A phenylalanine on a largely nonpolar stretch of helix was the most distinctive residue of the site, on the flagellar protein FlgN from Thiotrichales. A 69-residue minibinder was modelled against it.

Target sequence: MKRNNQSIKADLINEELKGASELLSLLKKEHEALSNPQTSAVEISSLATQKEQQIKSLEQASQNRMAKIPPSDSELLTPSLKPQWQQLQVLALDCQQQNQINGIIIHSTKKFIEQATAILLGKEPTTELQYGRTGEKINQNQARTIVKA

Starting binder sequence: DLEARLEELADLPLPERLRRLGRLMRAFRRENRGDPDARARIRALRRLFRENPDIPERAEFATDFGLAQ

Predicted structure:
């Protein structure tokens, strides 16, 4: 049976879906590892390596798809491709959101280390962490403040 | 000496940095018992722990400092 142009396009979208699904799984494992005090440094490093490899694989799948089906292609609105295309868009957003959450955890952890280091070395007192002066000096913690909004 | 130990951590992966920082904080508390300046720093560290409940290794730090929650 000969494959037609539509079948090839569907296969490209489905390959990208598979890659994005695998990336989301790794991002969720990374989140669990960052949140679990029992997780070893080796385990976190292994997840980071796997995530990097999967990102590169997904970028290649996306480039292969875009060479045949640019995002503006009206064929993506047809019944034959629209479901997979919509699923890919949702999955890409899920990956983006989870990656942002993980990045916030990593950033706040680095900031914690910096603040603890300064306290140990007797540099500045921790007055910027006390709410007695108000919360207006804590804009650098916008991610945590967004929860209030 | 403490500063040199802290600088050695800068190139480590993030989870290992947290673990070793916890050990340095425990040693600092142990080696400076009775020092009022050290007590002020320990109080500041305890406040920092309370304000950062989402740190992945906080449970290990809290146990080391007697702040288990």
């Amino acid at each position: 049976m000969k494959r037609n142009n539509q079948s090839i396009k569907a296969d490209l979208i489905n390959e990208e879906l598979k890659g994005a699904s695998e990336l989301l799984s790794l991002l969720k494992k990374e989140h669990e590892a960052l949140s679990n005090p029992q997780t070893s440094a080796v385990e976190i490093s292994s997840l980071a390596t796997q995530k990097e490899q999967q990102i590169k694989s997904l970028e290649q799948a996306s480039q292969n798809r875009m060479a045949k089906i640019p995002p503006s292609d009206s064929e993506l609105l047809t019944p034959s491709l629209k479901p997979q295309w919509q699923q890919l868009q949702v999955l890409a957003l899920d990956c983006q959101q989870q990656n942002q959450i993980n990045g916030i955890i990593i950033h706040s952890t680095k900031k914690f280390i910096e603040q603890a280091t300064a306290i140990l070395l007797g540099k500045e007192p921790t007055t910027e962490l006390q709410y007695g002066r108000t919360g207006e000096k804590i804009n650098q913690n916008q991610a945590r403040t967004i929860v209030k909004a | 000496d403490l500063e040199a130990r802290l600088e050695e951590l800068a190139d480590l992966p993030l989870p290992e940095r947290l673990r070793r920082l916890g050990r340095l904080m425990r040693a600092f508390r142990r080696e400076n018992r009775g020092d009022p300046d050290a007590r002020a720093r320990i109080r500041a560290l305890r406040r920092l722990f309370r304000e950062n409940p989402d740190i992945p290794e906080r449970a290990e730090f809290a146990t080391d400092f007697g702040l288990a929650q």

All structures were predicted, and every verdict on binding came from a model's scoring of the interface, not from measurement.

That phenylalanine, the target's Phe112, met the binder's second and third helices and the stretch beyond them, while the first helix reached the target's Leu120 and Leu121. Each design changed the best binder so far, called the incumbent, and was compared with it.

The first design combined L6M and L14D. The binder's Leu6, in the first helix, had lain against the target's Thr117, Leu120 and Leu121, and its Leu14, in the second, against Ile106, Thr109 and Lys110. The pair was predicted to be deleterious. Met6 kept only Thr117, while Asp14 gave up Ile106, reached Ile113 and formed a salt bridge with Lys110. The ion pair apparently did not repay the lost nonpolar packing, though neither change could be blamed alone.

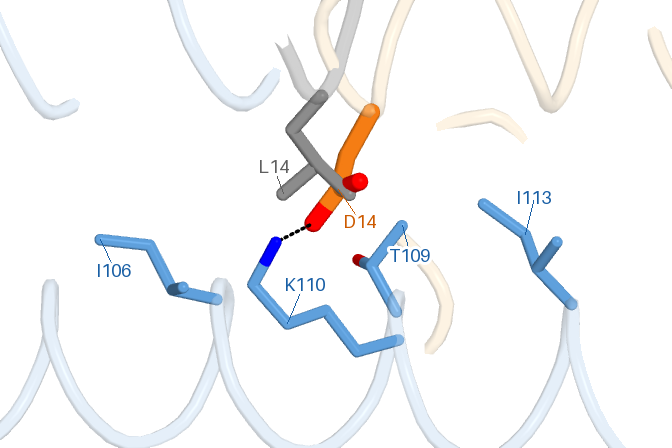
L14D beside the target's Ile106, Thr109, Lys110 and Ile113, with the old side chain gray, the new one orange and target residues blue. Dashes in these pictures mark polar contacts in a single prediction; the description keeps to bonds found in a majority of the models.

Next, L14V shortened that same leucine, and M25L replaced a second-helix methionine resting on the target's Leu120. The design was computed to be neutral. Val14 held Thr109 and Lys110 but lost Ile106, and Leu25 still met Leu120. Both positions stayed nonpolar, which probably preserved enough of the fit.

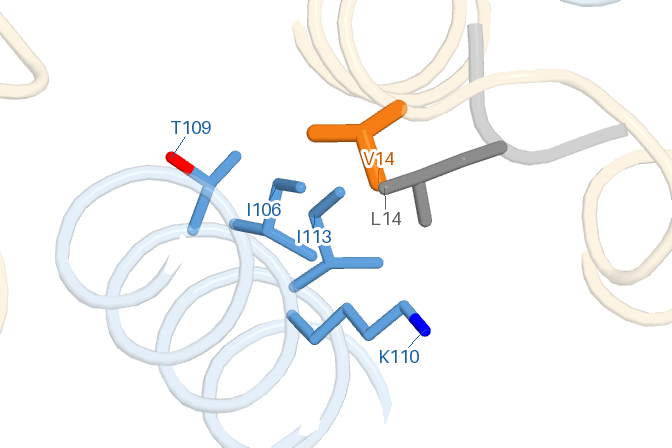
L14V with the target's Ile106, Thr109, Lys110 and Ile113.

N52D and E57G altered the loop after the third helix, where the binder's Asn52 leaned on the target's Phe112 and its Glu57 grazed Pro37. By the score, this design was level with the incumbent. Asp52 only brushed Phe112, and Gly57 skimmed Ser35 and Pro37. The binder's Glu60 gained a contact with Pro37 as several others faded, so gains and losses may have cancelled.

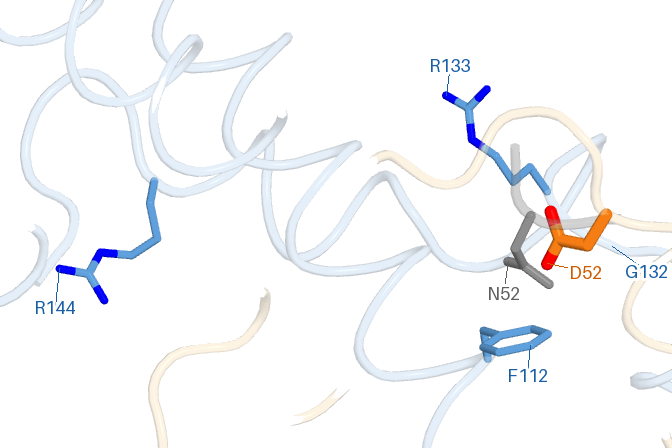
N52D with the target's Phe112, Gly132, Arg133 and Arg144.

E51H changed a third-helix glutamate that made only glancing contact with the target's Arg144. It was predicted to be neutral. His51 found no lasting partner, suggesting that the position lay outside the working interface.

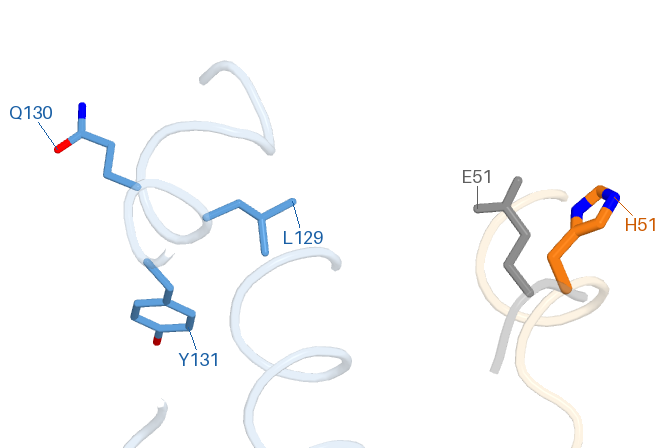
E51H near the target's Leu129, Gln130 and Tyr131.

E51D kept the charge of that glutamate near the target's Arg144 but shortened the side chain. Predicted binding was about the same. Asp51 made no persistent contact, so the faint approach to the arginine seemed dispensable.

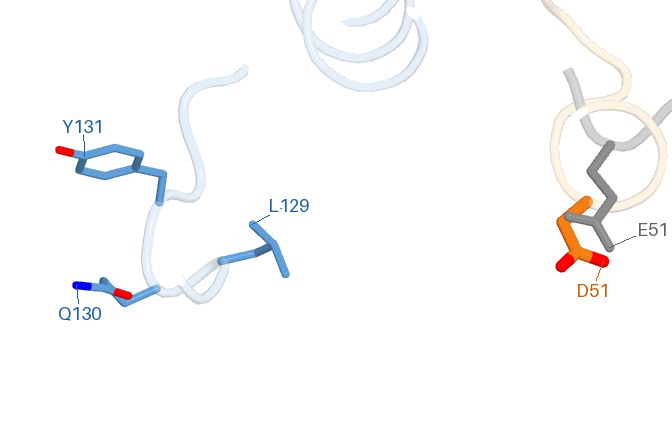
E51D near the target's Leu129, Gln130 and Tyr131.

L14V was then made alone, trimming the leucine that touched the target's Ile106, Thr109 and Lys110. The change was computed to be neutral. Val14 again retained Thr109 and Lys110, implying that the contact with Ile106 could be spared, at least with a nonpolar replacement.

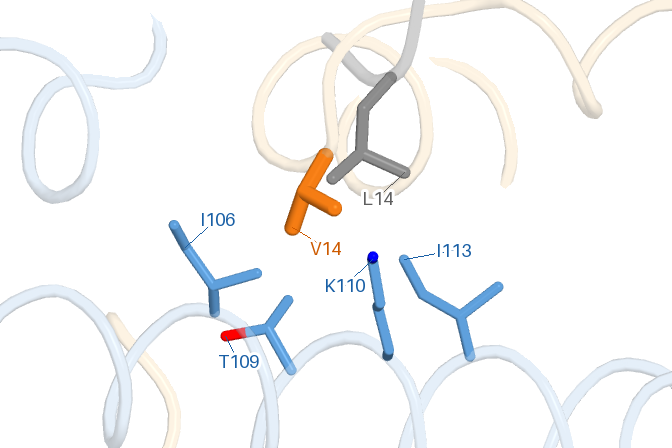
L14V with the target's Ile106, Thr109, Lys110 and Ile113.

In the third helix, A44F enlarged an alanine touching the target's Ile119, and L45M replaced a leucine set against Ala116, Ile119 and Leu120. The result was neither superior nor inferior by the score. Phe44 kept Ile119 and added Glu124, while Met45 kept Ile119 and Leu120 but lost Ala116. The extra bulk was accommodated, perhaps because it extended toward a polar rim with little to offer an aromatic ring.

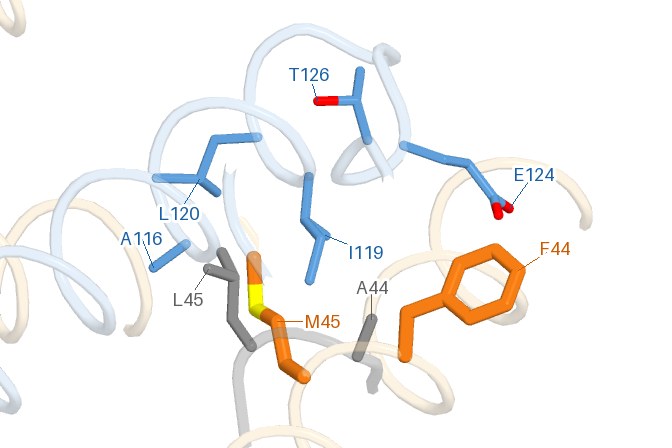
A44F and L45M with the target's Ala116, Ile119, Leu120, Glu124 and Thr126.

E51L put a nonpolar side chain in place of the glutamate that skirted the target's Arg144. This was predicted to be neutral. Like histidine and aspartate before it, Leu51 had no stable contact with the target, which probably explained why its chemistry mattered so little.

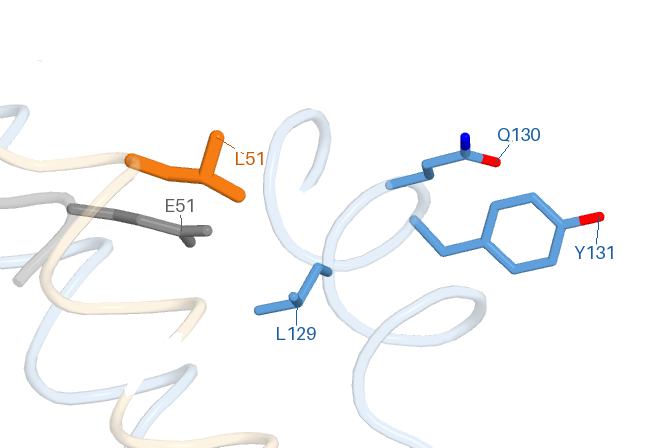
E51L near the target's Leu129, Gln130 and Tyr131.

Another design joined E3L, at a first-helix glutamate lying on the target's Leu121, with L45R, at the leucine facing Ala116, Ile119 and Leu120. It was far inferior by the score. The binder could no longer be placed with confidence, so no new contacts could be read. Forcing arginine's charge into a nonpolar patch was a plausible cause, but E3L may have contributed.

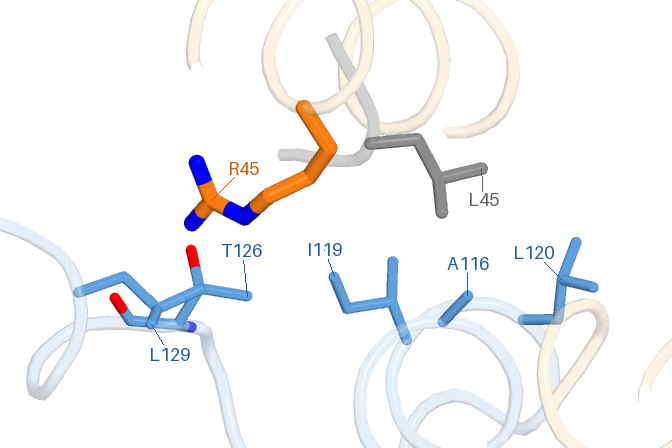
L45R, overlaid on the earlier design's pose, with the target's Ala116, Ile119, Leu120, Thr126 and Leu129.

E3R reversed the charge of the glutamate on the target's Leu121, and E57I replaced the loop glutamate that grazed Pro37. Together they were predicted to boost binding, and this design became the incumbent. Arg3 still lay on Leu121, though close to the like charge of the target's Lys123. Ile57 settled against Pro37, and the binder's Leu21 gained a contact with Ala116. Isoleucine on a proline ring offered a reasonable explanation, but the two changes were not tested separately.

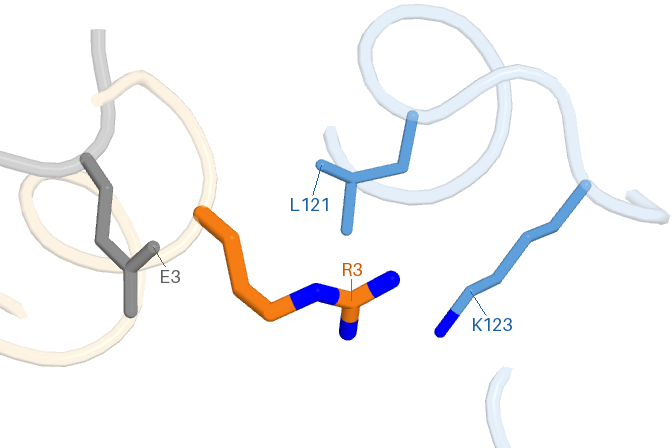
E3R with the target's Leu121 and Lys123.

R41K changed a third-helix arginine that, in the new incumbent, touched the target's Ile119 and Gly122 and hydrogen-bonded to the backbone of Leu120. The change was computed to be favorable and was carried forward. Lys41 preserved the hydrogen bond and the Ile119 contact, and lay against Leu120 instead of Gly122. The binder's Leu21 also reached Phe112. A positive group suits the exposed carbonyls at the end of a helix, and the slimmer lysine may have fitted there more closely.

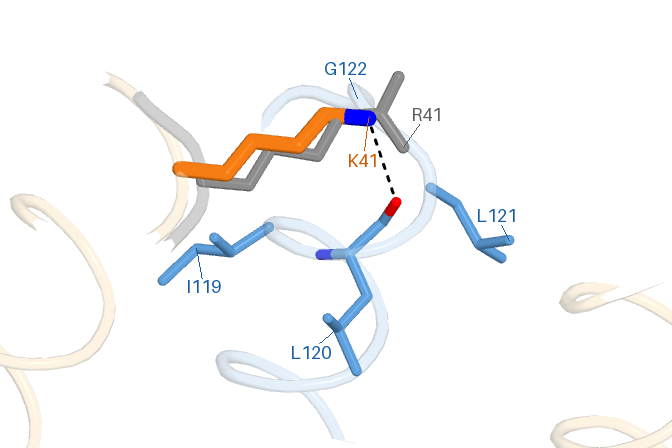
R41K with the target's Ile119, Leu120, Leu121 and Gly122.

R3W placed a large aromatic ring where arginine had rested on the target's Leu121, near Lys123. It was predicted to diminish binding. The binder shifted, and Trp3 hydrogen-bonded to the target's Glu16 and lay among Ala20, Leu23, Leu58, Ala92 and Cys95. The ring seemed to favor a different surface, and its many new neighbors did not make for a better interface overall.

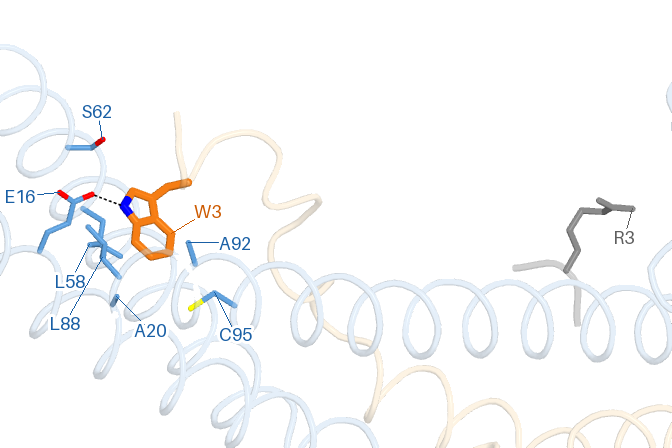
R3W, with the old binder overlaid on the new pose, among the target's Glu16, Ala20, Leu58, Ala92 and Cys95.

R19H and I57N came together. The binder's Arg19, in the second helix, had been hydrogen-bonding to the backbone of the target's Pro37 and Thr39, while Ile57 by then only brushed Pro37 and Phe112. This design was superior by the score and took over as incumbent. His19 rested on Pro37, and Asn57 hydrogen-bonded to the backbone of Ser35. The binder's Pro15, Met25 and Asp54 gained contacts with Leu34, Phe112 and Ile104, respectively. A ring against the proline and an amide against exposed backbone plausibly suited this edge of the site, though their shares of the gain were unknown.

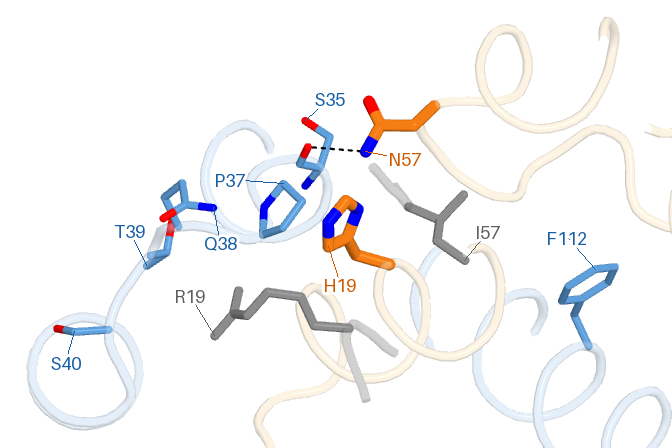
R19H and I57N with the target's Ser35, Pro37, Gln38, Thr39 and Phe112.

L18V shortened a second-helix leucine spanning the target's Thr109, Phe112 and Ile113, and was paired with N52D, at the asparagine on Phe112. The combination was predicted to be strongly deleterious. Val18 reached only Ile113, Asp52 hardly met Phe112, and the binder's Met25 lost that ring too. Since N52D had been tolerated in an earlier pairing, suspicion fell mainly on the gap left by valine, although L18V was never tried alone.

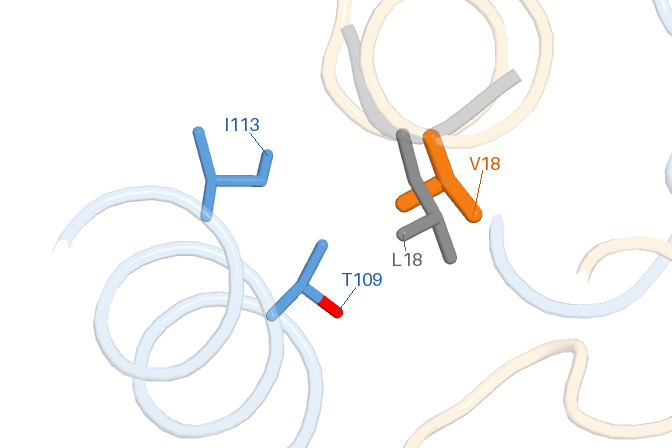
L18V, with the old binder overlaid on the new pose, beside the target's Thr109 and Ile113.

L21E put an acid in place of a second-helix leucine lying on the target's Phe112 and Ile113. With it, K41R restored arginine where lysine had engaged Ile119 and Leu120. The pair was computed to be highly unfavorable. Glu21 made only slight contact with Ile113 and Thr117, while Arg41 kept the backbone hydrogen bond and returned to Gly122. Arginine had already ranked below lysine here, but a carboxylate in the nonpolar center probably added to the cost.

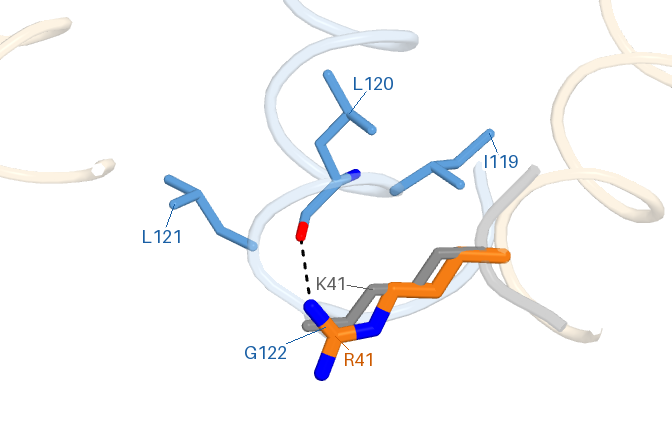
K41R, with the old binder overlaid on the new pose, beside the target's Ile119, Leu120, Leu121 and Gly122.

L45V shortened the third-helix leucine that now touched the target's Ala116 and Ile119. The design was inferior by the score. Val45 kept both partners and added Phe112, but the binder's Met25 lost Phe112, its Leu48 lost Ile119 and its Ile55 lost Ser108. Valine branches close to the backbone and suits helices less well than leucine or the methionine tolerated earlier, so it may have unsettled the surrounding packing.

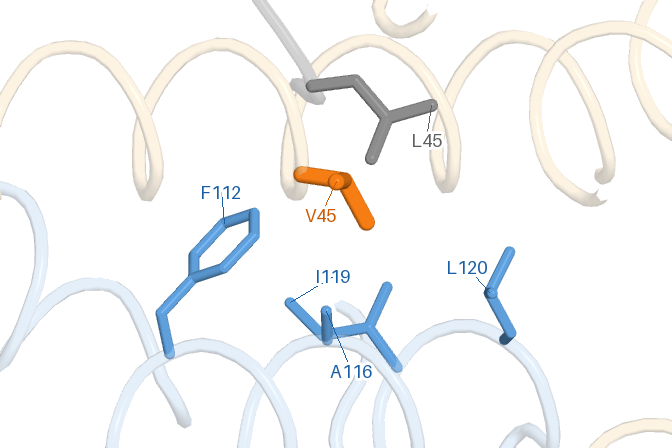
L45V with the target's Phe112, Ala116, Ile119 and Leu120.

F49A removed a third-helix aromatic ring that lay against the target's Phe112. The loss was predicted to diminish binding. Ala49 scarcely reached Phe112, suggesting that a methyl group could not replace the ring-to-ring contact.

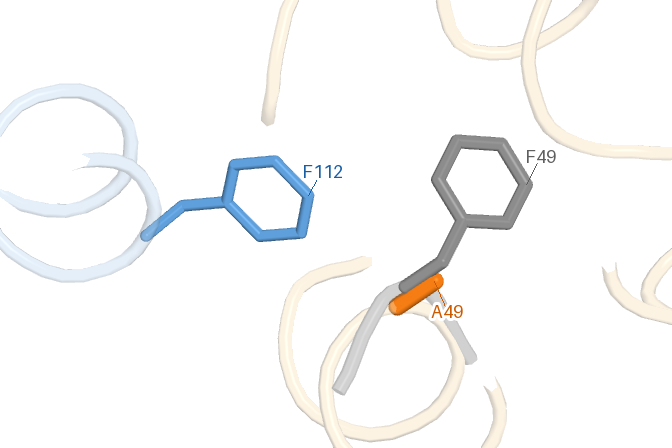
F49A with the target's Phe112.

The best design overall was therefore the incumbent established by R19H and I57N. It differed from the start by E3R, R19H, R41K and E57N, had a confidently predicted interface, and was far superior to the starting binder by the score.

Final binder sequence: DLRARLEELADLPLPERLHRLGRLMRAFRRENRGDPDARAKIRALRRLFRENPDIPNRAEFATDFGLAQ

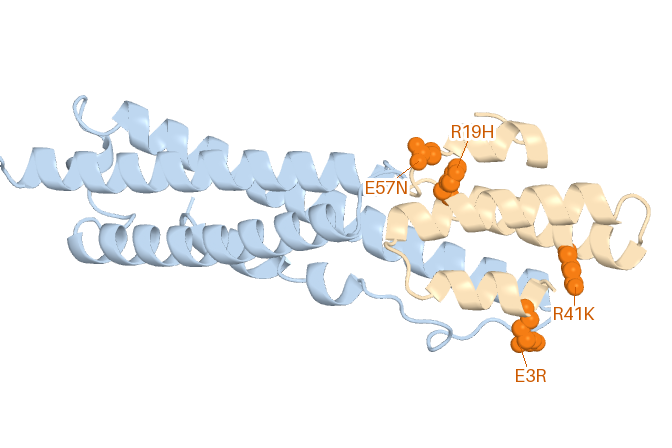
The final complex, with the target pale blue, the binder pale orange and the side chains that differ from the start as orange spheres.

The predictions favored a binder that surrounded the target's Phe112 and covered the nonpolar strip through Ile113, Ala116, Ile119 and Leu120. The binder's Leu18, Leu21, Met25, Leu45, Leu48 and Phe49 formed that center, with Leu6 covering Leu120 and Leu121. The evidence was most direct for a long nonpolar side chain at position 45 and a large one such as phenylalanine at 49, while paired changes pointed to keeping leucine at 6, 18 and 21.

At the edges, the predictions favored side chains matched to the target's backbone: lysine at binder position 41 for Leu120, and asparagine at 57 for Ser35, together with histidine at 19 against Pro37. Position 14 accepted leucine or valine, and position 51 was indifferent to every replacement tried. They argued against shortening the central side chains, placing tryptophan at position 3 and, less directly, introducing charge at 14, 21 or 45, even where a salt bridge could form.